Researcher: What surface does this nanobody cover on its target, coiled-coil-helix-coiled-coil-helix domain-containing protein 7 from Sauria?

Target: MTLHRGVIFKVPPQTNIFMPRKLQRLRDHDINPCLVEADASSKCMDKNNYNRDACTLYFLKYKSCKKFWNGIVMQRRKDGIKPDMPTAEEREKILASIGRIPY

Starting binder: EVQLVESGGGLVQPGRSLTLSCAASGFGYNFKVPGWYRQAPGKQRELVAAIDPESTLYADSVKGRFTISRDNAKNSIYLQMNSLRPEDTALYYCAALDNETFTLYWGQGTQVTVSS

Co-folded model of the target and the binder:
Amino acid sequence: MTLHRGVIFKVPPQTNIFMPRKLQRLRDHDINPCLVEADASSKCMDKNNYNRDACTLYFLKYKSCKKFWNGIVMQRRKDGIKPDMPTAEEREKILASIGRIPY
Amino acid sequence: EVQLVESGGGLVQPGRSLTLSCAASGFGYNFKVPGWYRQAPGKQRELVAAIDPESTLYADSVKGRFTISRDNAKNSIYLQMNSLRPEDTALYYCAALDNETFTLYWGQGTQVTVSS
């Protein structure tokens, strides 16, 4: 990306409704490490007329994911490591070192 | 092929106990969030109990009487049902999420009947 000239005259970044779902999810992944779990929970609620009980297992999966990564963030803060939330690449390395998804 | 097989149901008198078992097979990472549901005739299926690595959830109607537990070595979950009441009569289903696809799988159900 050039620093100033070509970018200034381009169409604004993708904020429109036409952004591909996969691309949007990848962008959000750097903010929320549990996006796939959150999406699964939302899809369950949509399919079940918002019946919470029908979707409890999805909610627990999401909660377990959030708790795991919050624990990692807390340890990194203690150790002075930046960024607090590991990047997507760092998260892959952490999961690989464990050998399975712990949540 | 993913399979969940329930067992342990039967006919019991009020106040007695039963233990339900659910054996799981075919999961790539073993099931992660197991649960028990039940459905009485003419009613909607309802959550009875669910377990994640750090906590358990119980329906209010079974708190203090039922206990969910998990044996990862056997790929099994259990529901210990104490102080059974006629209103606990239902078909009980084991459920679990596939960790890779997020598909919710169900067993065939095991009948629990609590009657004098």

Modeller: A mostly helical face, where target L57, Y58 and L60 lie among the charged D53, K61 and K67, with the C-terminal loop alongside. Numbering is sequential along each chain, not by an antibody scheme. All structures and binding effects here are predictions, not measurements.

Researcher: Binder G35, in CDR1, grazes target L57. True or false: G35→W would favor binding.

Modeller: False; it is predicted to disfavor binding strongly, so the starting design remains the running best. No reliable bound arrangement emerges. Glycine has no side chain, and there is probably no room here for an indole ring.

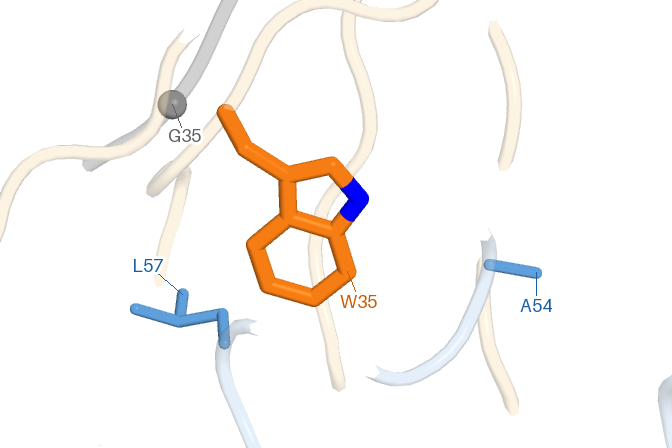
G35→W near target A54 and L57, with the old residue gray, the new one orange and the target's residues blue. The close-ups each come from a single predicted structure, whose polar contacts are dashed; some don't hold up in repeat predictions, and the text doesn't count them.

Researcher: Its neighbor P34 also just brushes target L57. After P34→M, does the nanobody bind more or less avidly?

Modeller: More avidly, by prediction, and this becomes the running best. Methionine still only brushes L57, but binder K32 now rests against target P102, while binder Y29 leaves target R100. Removing proline's backbone constraint may let CDR1 settle differently.

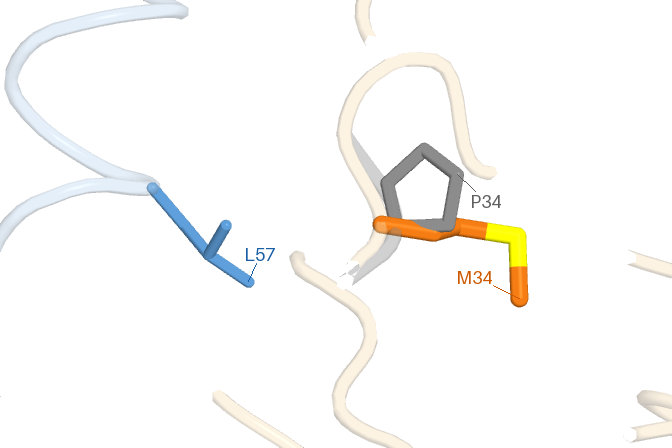
P34→M beside target L57.

Researcher: N30, in CDR1, lightly touches target R100. Would the N30→P variant be preferred over the running best?

Modeller: No; neither is predicted to bind better, so N30 stays. Proline makes no lasting contact, and the touch it gives up probably matters little.

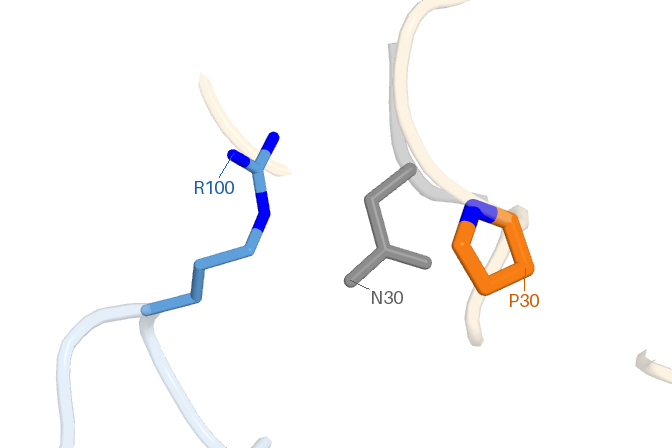
N30→P with target R100.

Researcher: The binder's own L57, in CDR2, lies against target T56, and L104, in CDR3, against target L57 and Y58. How does L57→F + L104→Y affect the thermodynamic favorability of binding?

Modeller: It goes down in the model, and both leucines stay. Binder F57 has no stable contact, while Y104 keeps the packing and hydrogen-bonds to the backbone of target T56 and L57. The lost packing may outweigh those bonds, but the edits' effects can't be separated.

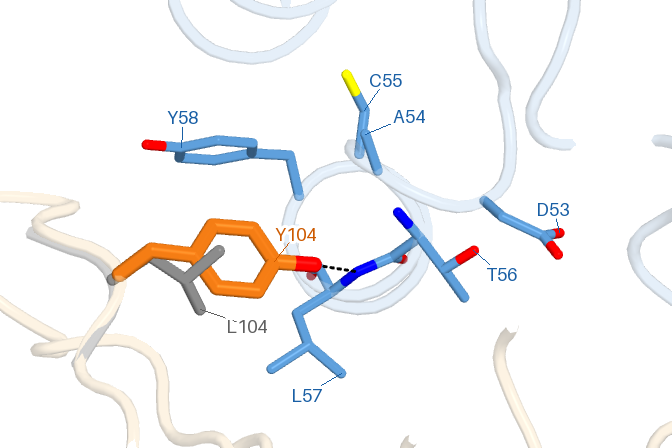
L104→Y near target T56, L57 and Y58, with the old binder laid onto the new pose.

Researcher: In CDR3, A95 skims target L57 and N99 hydrogen-bonds to target K61. What's the predicted effect of A95→W + N99→F?

Modeller: Negative, and strongly so; neither edit is kept. The variant has no convincing docked position. Tryptophan may crowd the interface, and phenylalanine's side chain cannot replace the hydrogen bond to lysine, so either could be responsible.

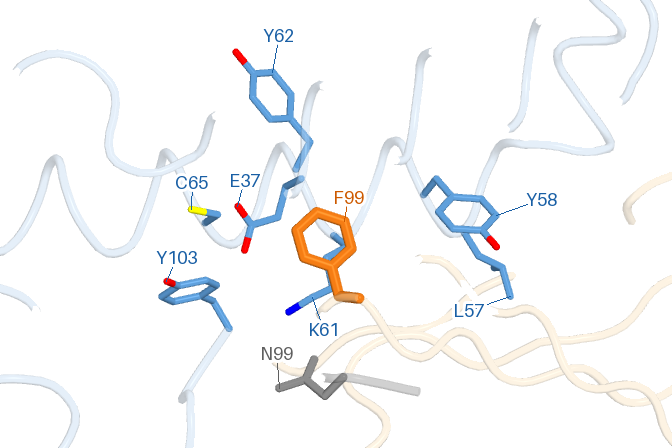
N99→F overlaid on the earlier pose, near target Y58, K61 and Y103.

Researcher: T103, in CDR3, makes marginal contact with target Y58. True or false: relative to the running best, T103→D would favor binding.

Modeller: False; predicted binding is essentially unaffected, and threonine stays. Aspartate's contact with Y58 is just as marginal, suggesting a peripheral position.

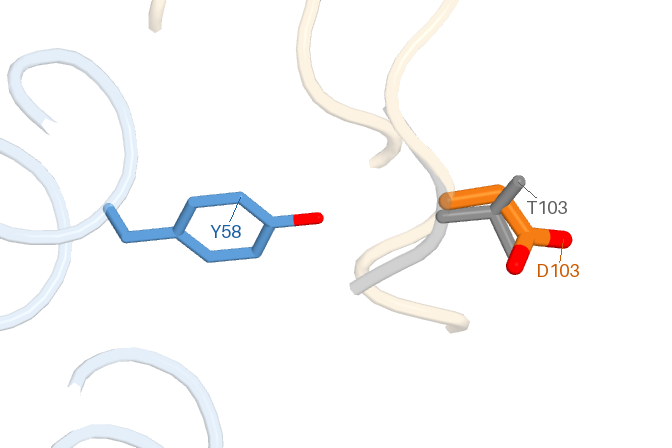
T103→D beside target Y58.

Researcher: L97, in CDR3, nestles against target L57, Y58 and K61. After L97→K, is binding more or less avid?

Modeller: Far less avid, the prediction suggests, so leucine stays. No trustworthy pose is found. The likely cost is burying a positive charge against nonpolar side chains, next to the target's own lysine.

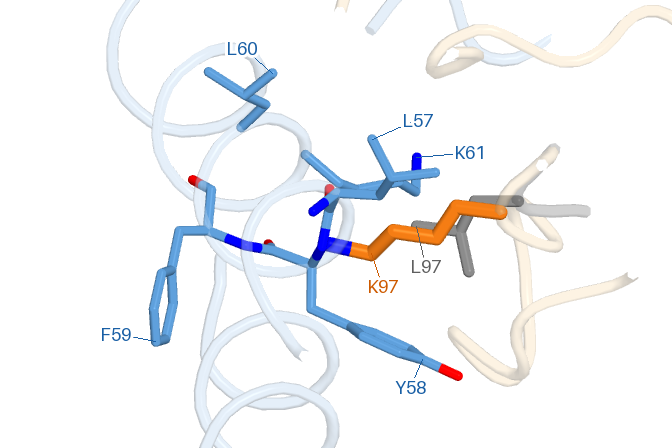
L97→K overlaid on the earlier pose, near target L57, Y58 and K61.

Researcher: K32, in CDR1, rests on target P102 and Y103, while E54, in CDR2, packs against target K67 and forms a salt bridge with it. Would K32→N + E54→D be preferred for engaging the target?

Modeller: Yes, it is predicted to bind better, and both edits carry forward. N32 hydrogen-bonds to the backbone of target I101 and Y103 and still leans on Y103. D54 touches K67 without the salt bridge. A short amide suits exposed loop backbone, which could explain the gain, though this variant isolates neither edit.

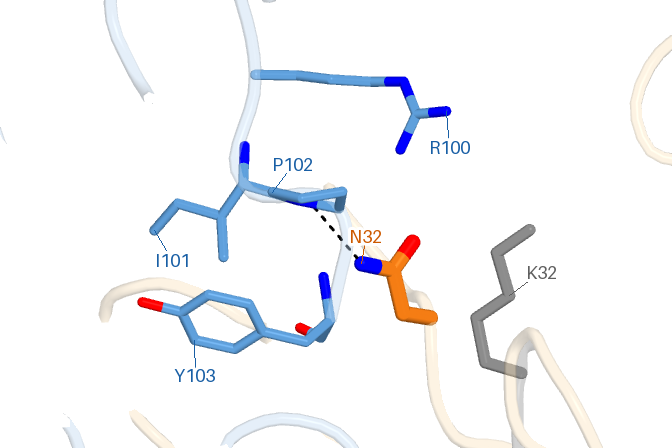
K32→N beside target R100, I101, P102 and Y103.

Researcher: Binder N99 still hydrogen-bonds to target K61. How is the favorability of binding affected by N99→D?

Modeller: Computed favorability goes up, giving a new running best. D99 forms a salt bridge with K61 and meets target I101, as does binder E100, although binder N32 loses its bond to target Y103. Aspartate is about the size of asparagine, so it probably adds charge attraction without crowding.

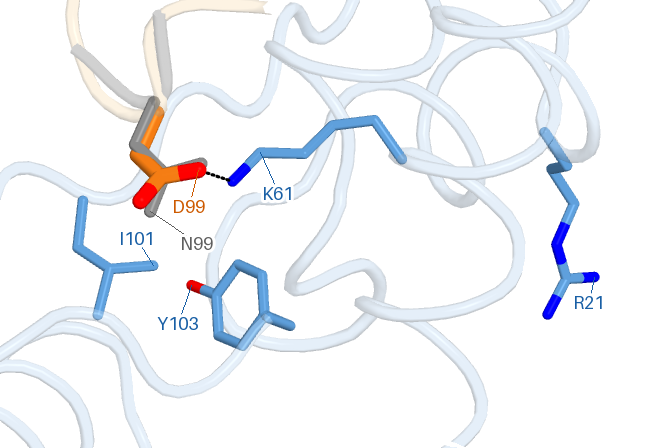
N99→D with target R21, K61, I101 and Y103.

Researcher: Binder G35 grazes target L57, and binder D54 sits against target K67. What's the expected effect of G35→A + D54→R?

Modeller: Negative, so both edits are dropped. Binder A35 and Y37 now press on target L57, and R54 still reaches K67, but binder L47 loses its packing with target D53, and binder E100 with target I101. Even a methyl group might shift the fit, or arginine might repel the lysine; the blame can't be assigned.

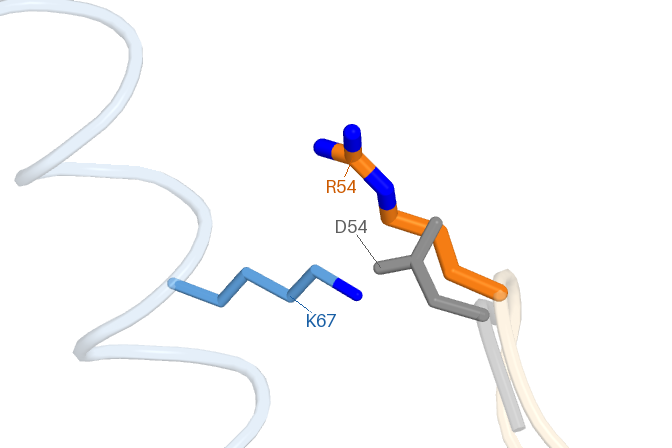
D54→R beside target K67.

Researcher: True or false: D54→W, at that same contact with target K67, would favor binding.

Modeller: False; modelled binding is about the same, and D54 stays. Tryptophan spreads across target S64, K67 and F68. The wider contact may merely offset losing a negative charge near the lysine.

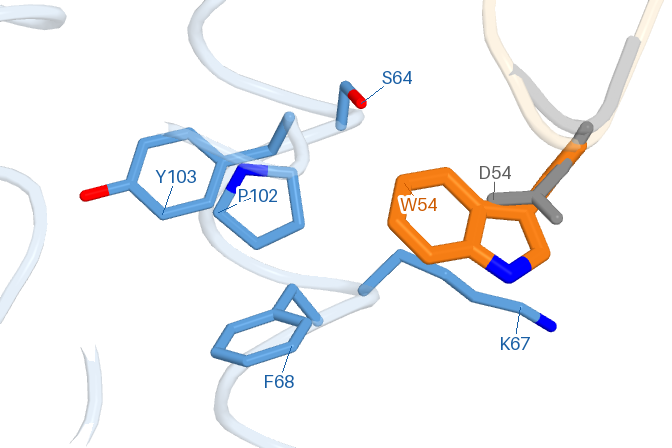
D54→W with target S64, K67 and F68.

Researcher: Binder T103 still just skims target Y58. After T103→R, does the nanobody bind more or less avidly?

Modeller: Apparently neither; predicted binding looks unchanged, so the edit isn't kept. Arginine also only skims Y58. With either charge tolerated, this side chain probably faces mostly solvent.

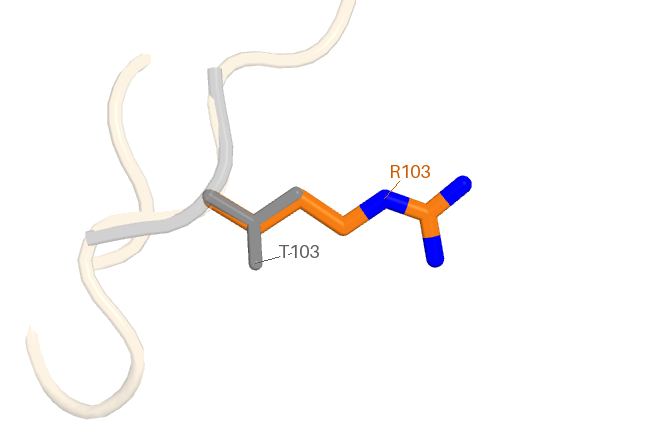
T103→R, with no target residue near enough to be drawn.

Researcher: Binder E100, in CDR3, leans on target I101. Would the E100→V variant be preferred over the running best?

Modeller: No; neither is expected to bind better, and glutamate stays. Valine scarcely reaches I101, and binder Y37 stops packing against target D53. Neither packing contact seems decisive.

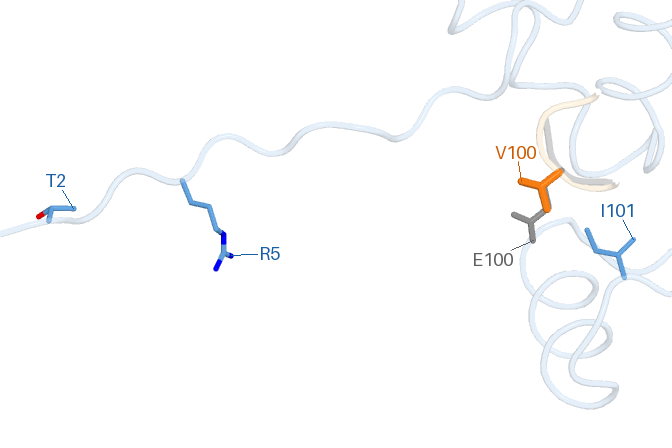
E100→V with target T2, R5 and I101.

Researcher: In CDR1, Y29 now has no persistent contact, and G35 brushes target L57. What does Y29→L + G35→Y do to the favorability of binding?

Modeller: It falls sharply in the prediction, and the running best stands. The binder can't be placed with confidence. The edits are confounded, but the resemblance to G35→W points toward bulk at position 35.

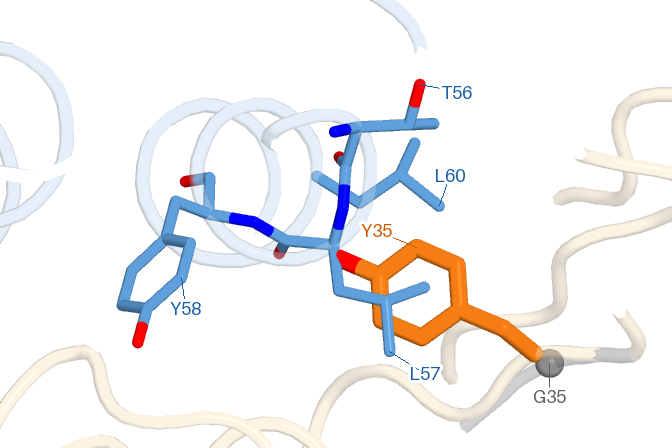
G35→Y overlaid on the earlier pose, near target T56, L57, Y58 and L60.

Researcher: Binder N32 hydrogen-bonds to the backbone of target I101 and rests on target Y103. What's the predicted effect of N32→P?

Modeller: Negative, by a wide margin, so asparagine stays. Proline keeps the Y103 contact but cannot donate a hydrogen bond, and binder E100 comes off I101. Its ring may also distort CDR1.

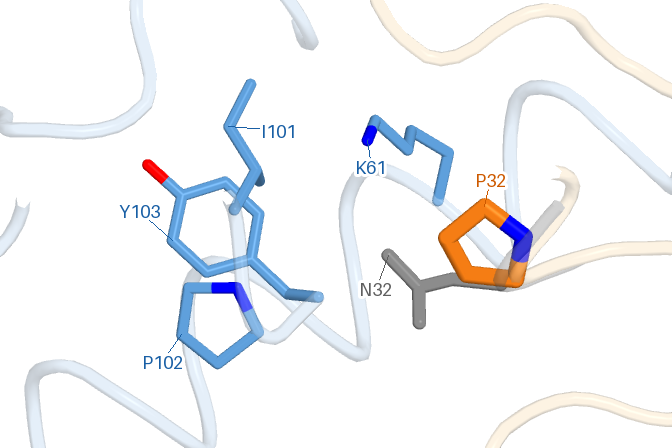
N32→P with target K61, I101, P102 and Y103.

Researcher: True or false: N32→Y, replacing that same partner of target I101 and Y103, would favor binding.

Modeller: False; it is expected to disfavor binding and is discarded. Tyrosine lies against target S64, P102 and Y103, and binder D52 gains a hydrogen bond to S64. However, the I101 backbone bond disappears, as does the packing of binder D54 on target K67 and binder E100 on I101. Like proline, tyrosine apparently can't substitute for a well-placed amide.

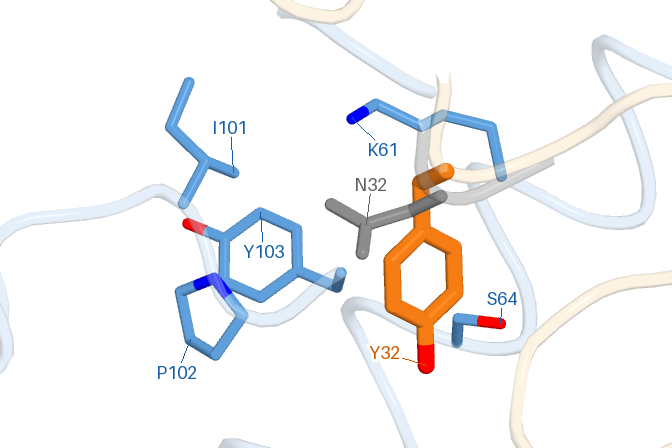
N32→Y with target S64, I101, P102 and Y103.

Researcher: Binder Y29 has no stable partner on the target. After Y29→K, is binding more or less avid?

Modeller: Neither, according to the model, so tyrosine stays. Lysine finds no partner either, and binder E100 loses its packing with target I101 at no evident cost. This tolerance fits the idea that position 35 causes the drop with Y29→L + G35→Y.

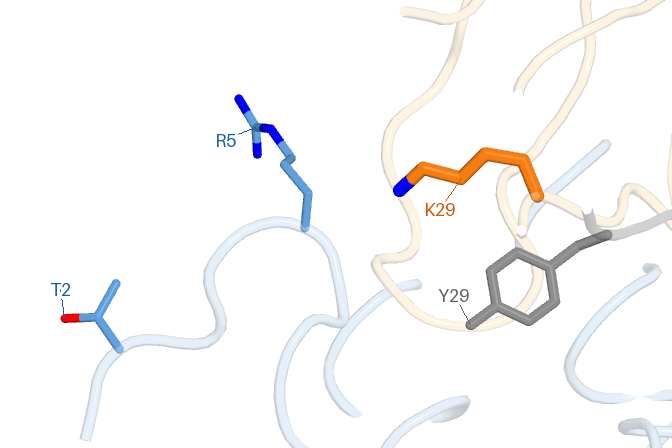
Y29→K with target T2 and R5.

Researcher: A50, in CDR2, lightly touches target L57 and L60. Would the A50→G variant be preferred?

Modeller: No; predicted binding is about equal, and alanine stays. Glycine keeps those faint contacts. Binder Y37 gains packing with target L57 and binder D52 with target S64, while binder E100 loses it with target I101. These shifts may cancel or simply matter little.

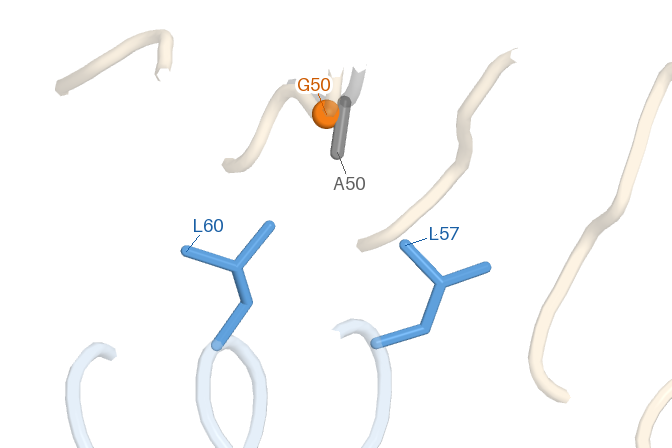
A50→G beside target L57 and L60.

Researcher: Which design is best overall?

Modeller: The one carrying K32→N + P34→M + E54→D + N99→D. It is predicted to bind far better than the start, with a confidently modelled interface.

Final binder: EVQLVESGGGLVQPGRSLTLSCAASGFGYNFNVMGWYRQAPGKQRELVAAIDPDSTLYADSVKGRFTISRDNAKNSIYLQMNSLRPEDTALYYCAALDDETFTLYWGQGTQVTVSS

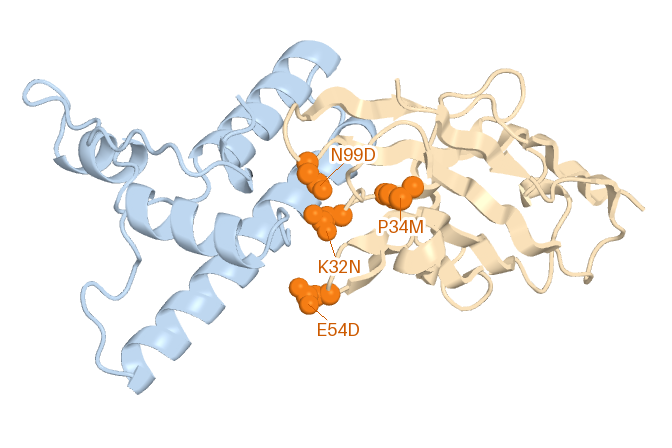
The final complex, with the target pale blue, the binder pale orange and side chains that differ from the start as orange spheres.

Researcher: What does this target want from a binder?

Modeller: The predictions favor a nonpolar center, with binder V33, L97 and L104 covering the patch around target L57, and F102 reaching target V36, E37, A40 and K61. Framework Y37 and L47 hold target D53. Of these, only L97 is edited alone, so the others' roles are inferred mainly from contacts.

Around that center, they favor short polar side chains with specific partners: aspartate at binder 99 for target K61, and asparagine at binder 32 for the backbone of the target's C-terminal loop. Methionine is preferred to proline at binder 34, perhaps through loop shape. Binder 54 does equally well with aspartate or tryptophan, and positions 29, 30, 50, 100 and 103 tolerate the single edits tried without gaining from them.

They disfavor bulk at binder 35, lysine at 97, and proline or tyrosine at 32. The pairs L57→F + L104→Y, A95→W + N99→F and G35→A + D54→R also weaken predicted binding. Larger side chains and added contacts are not enough here; the predictions favor keeping the center close-fitting and matching the polar groups around it.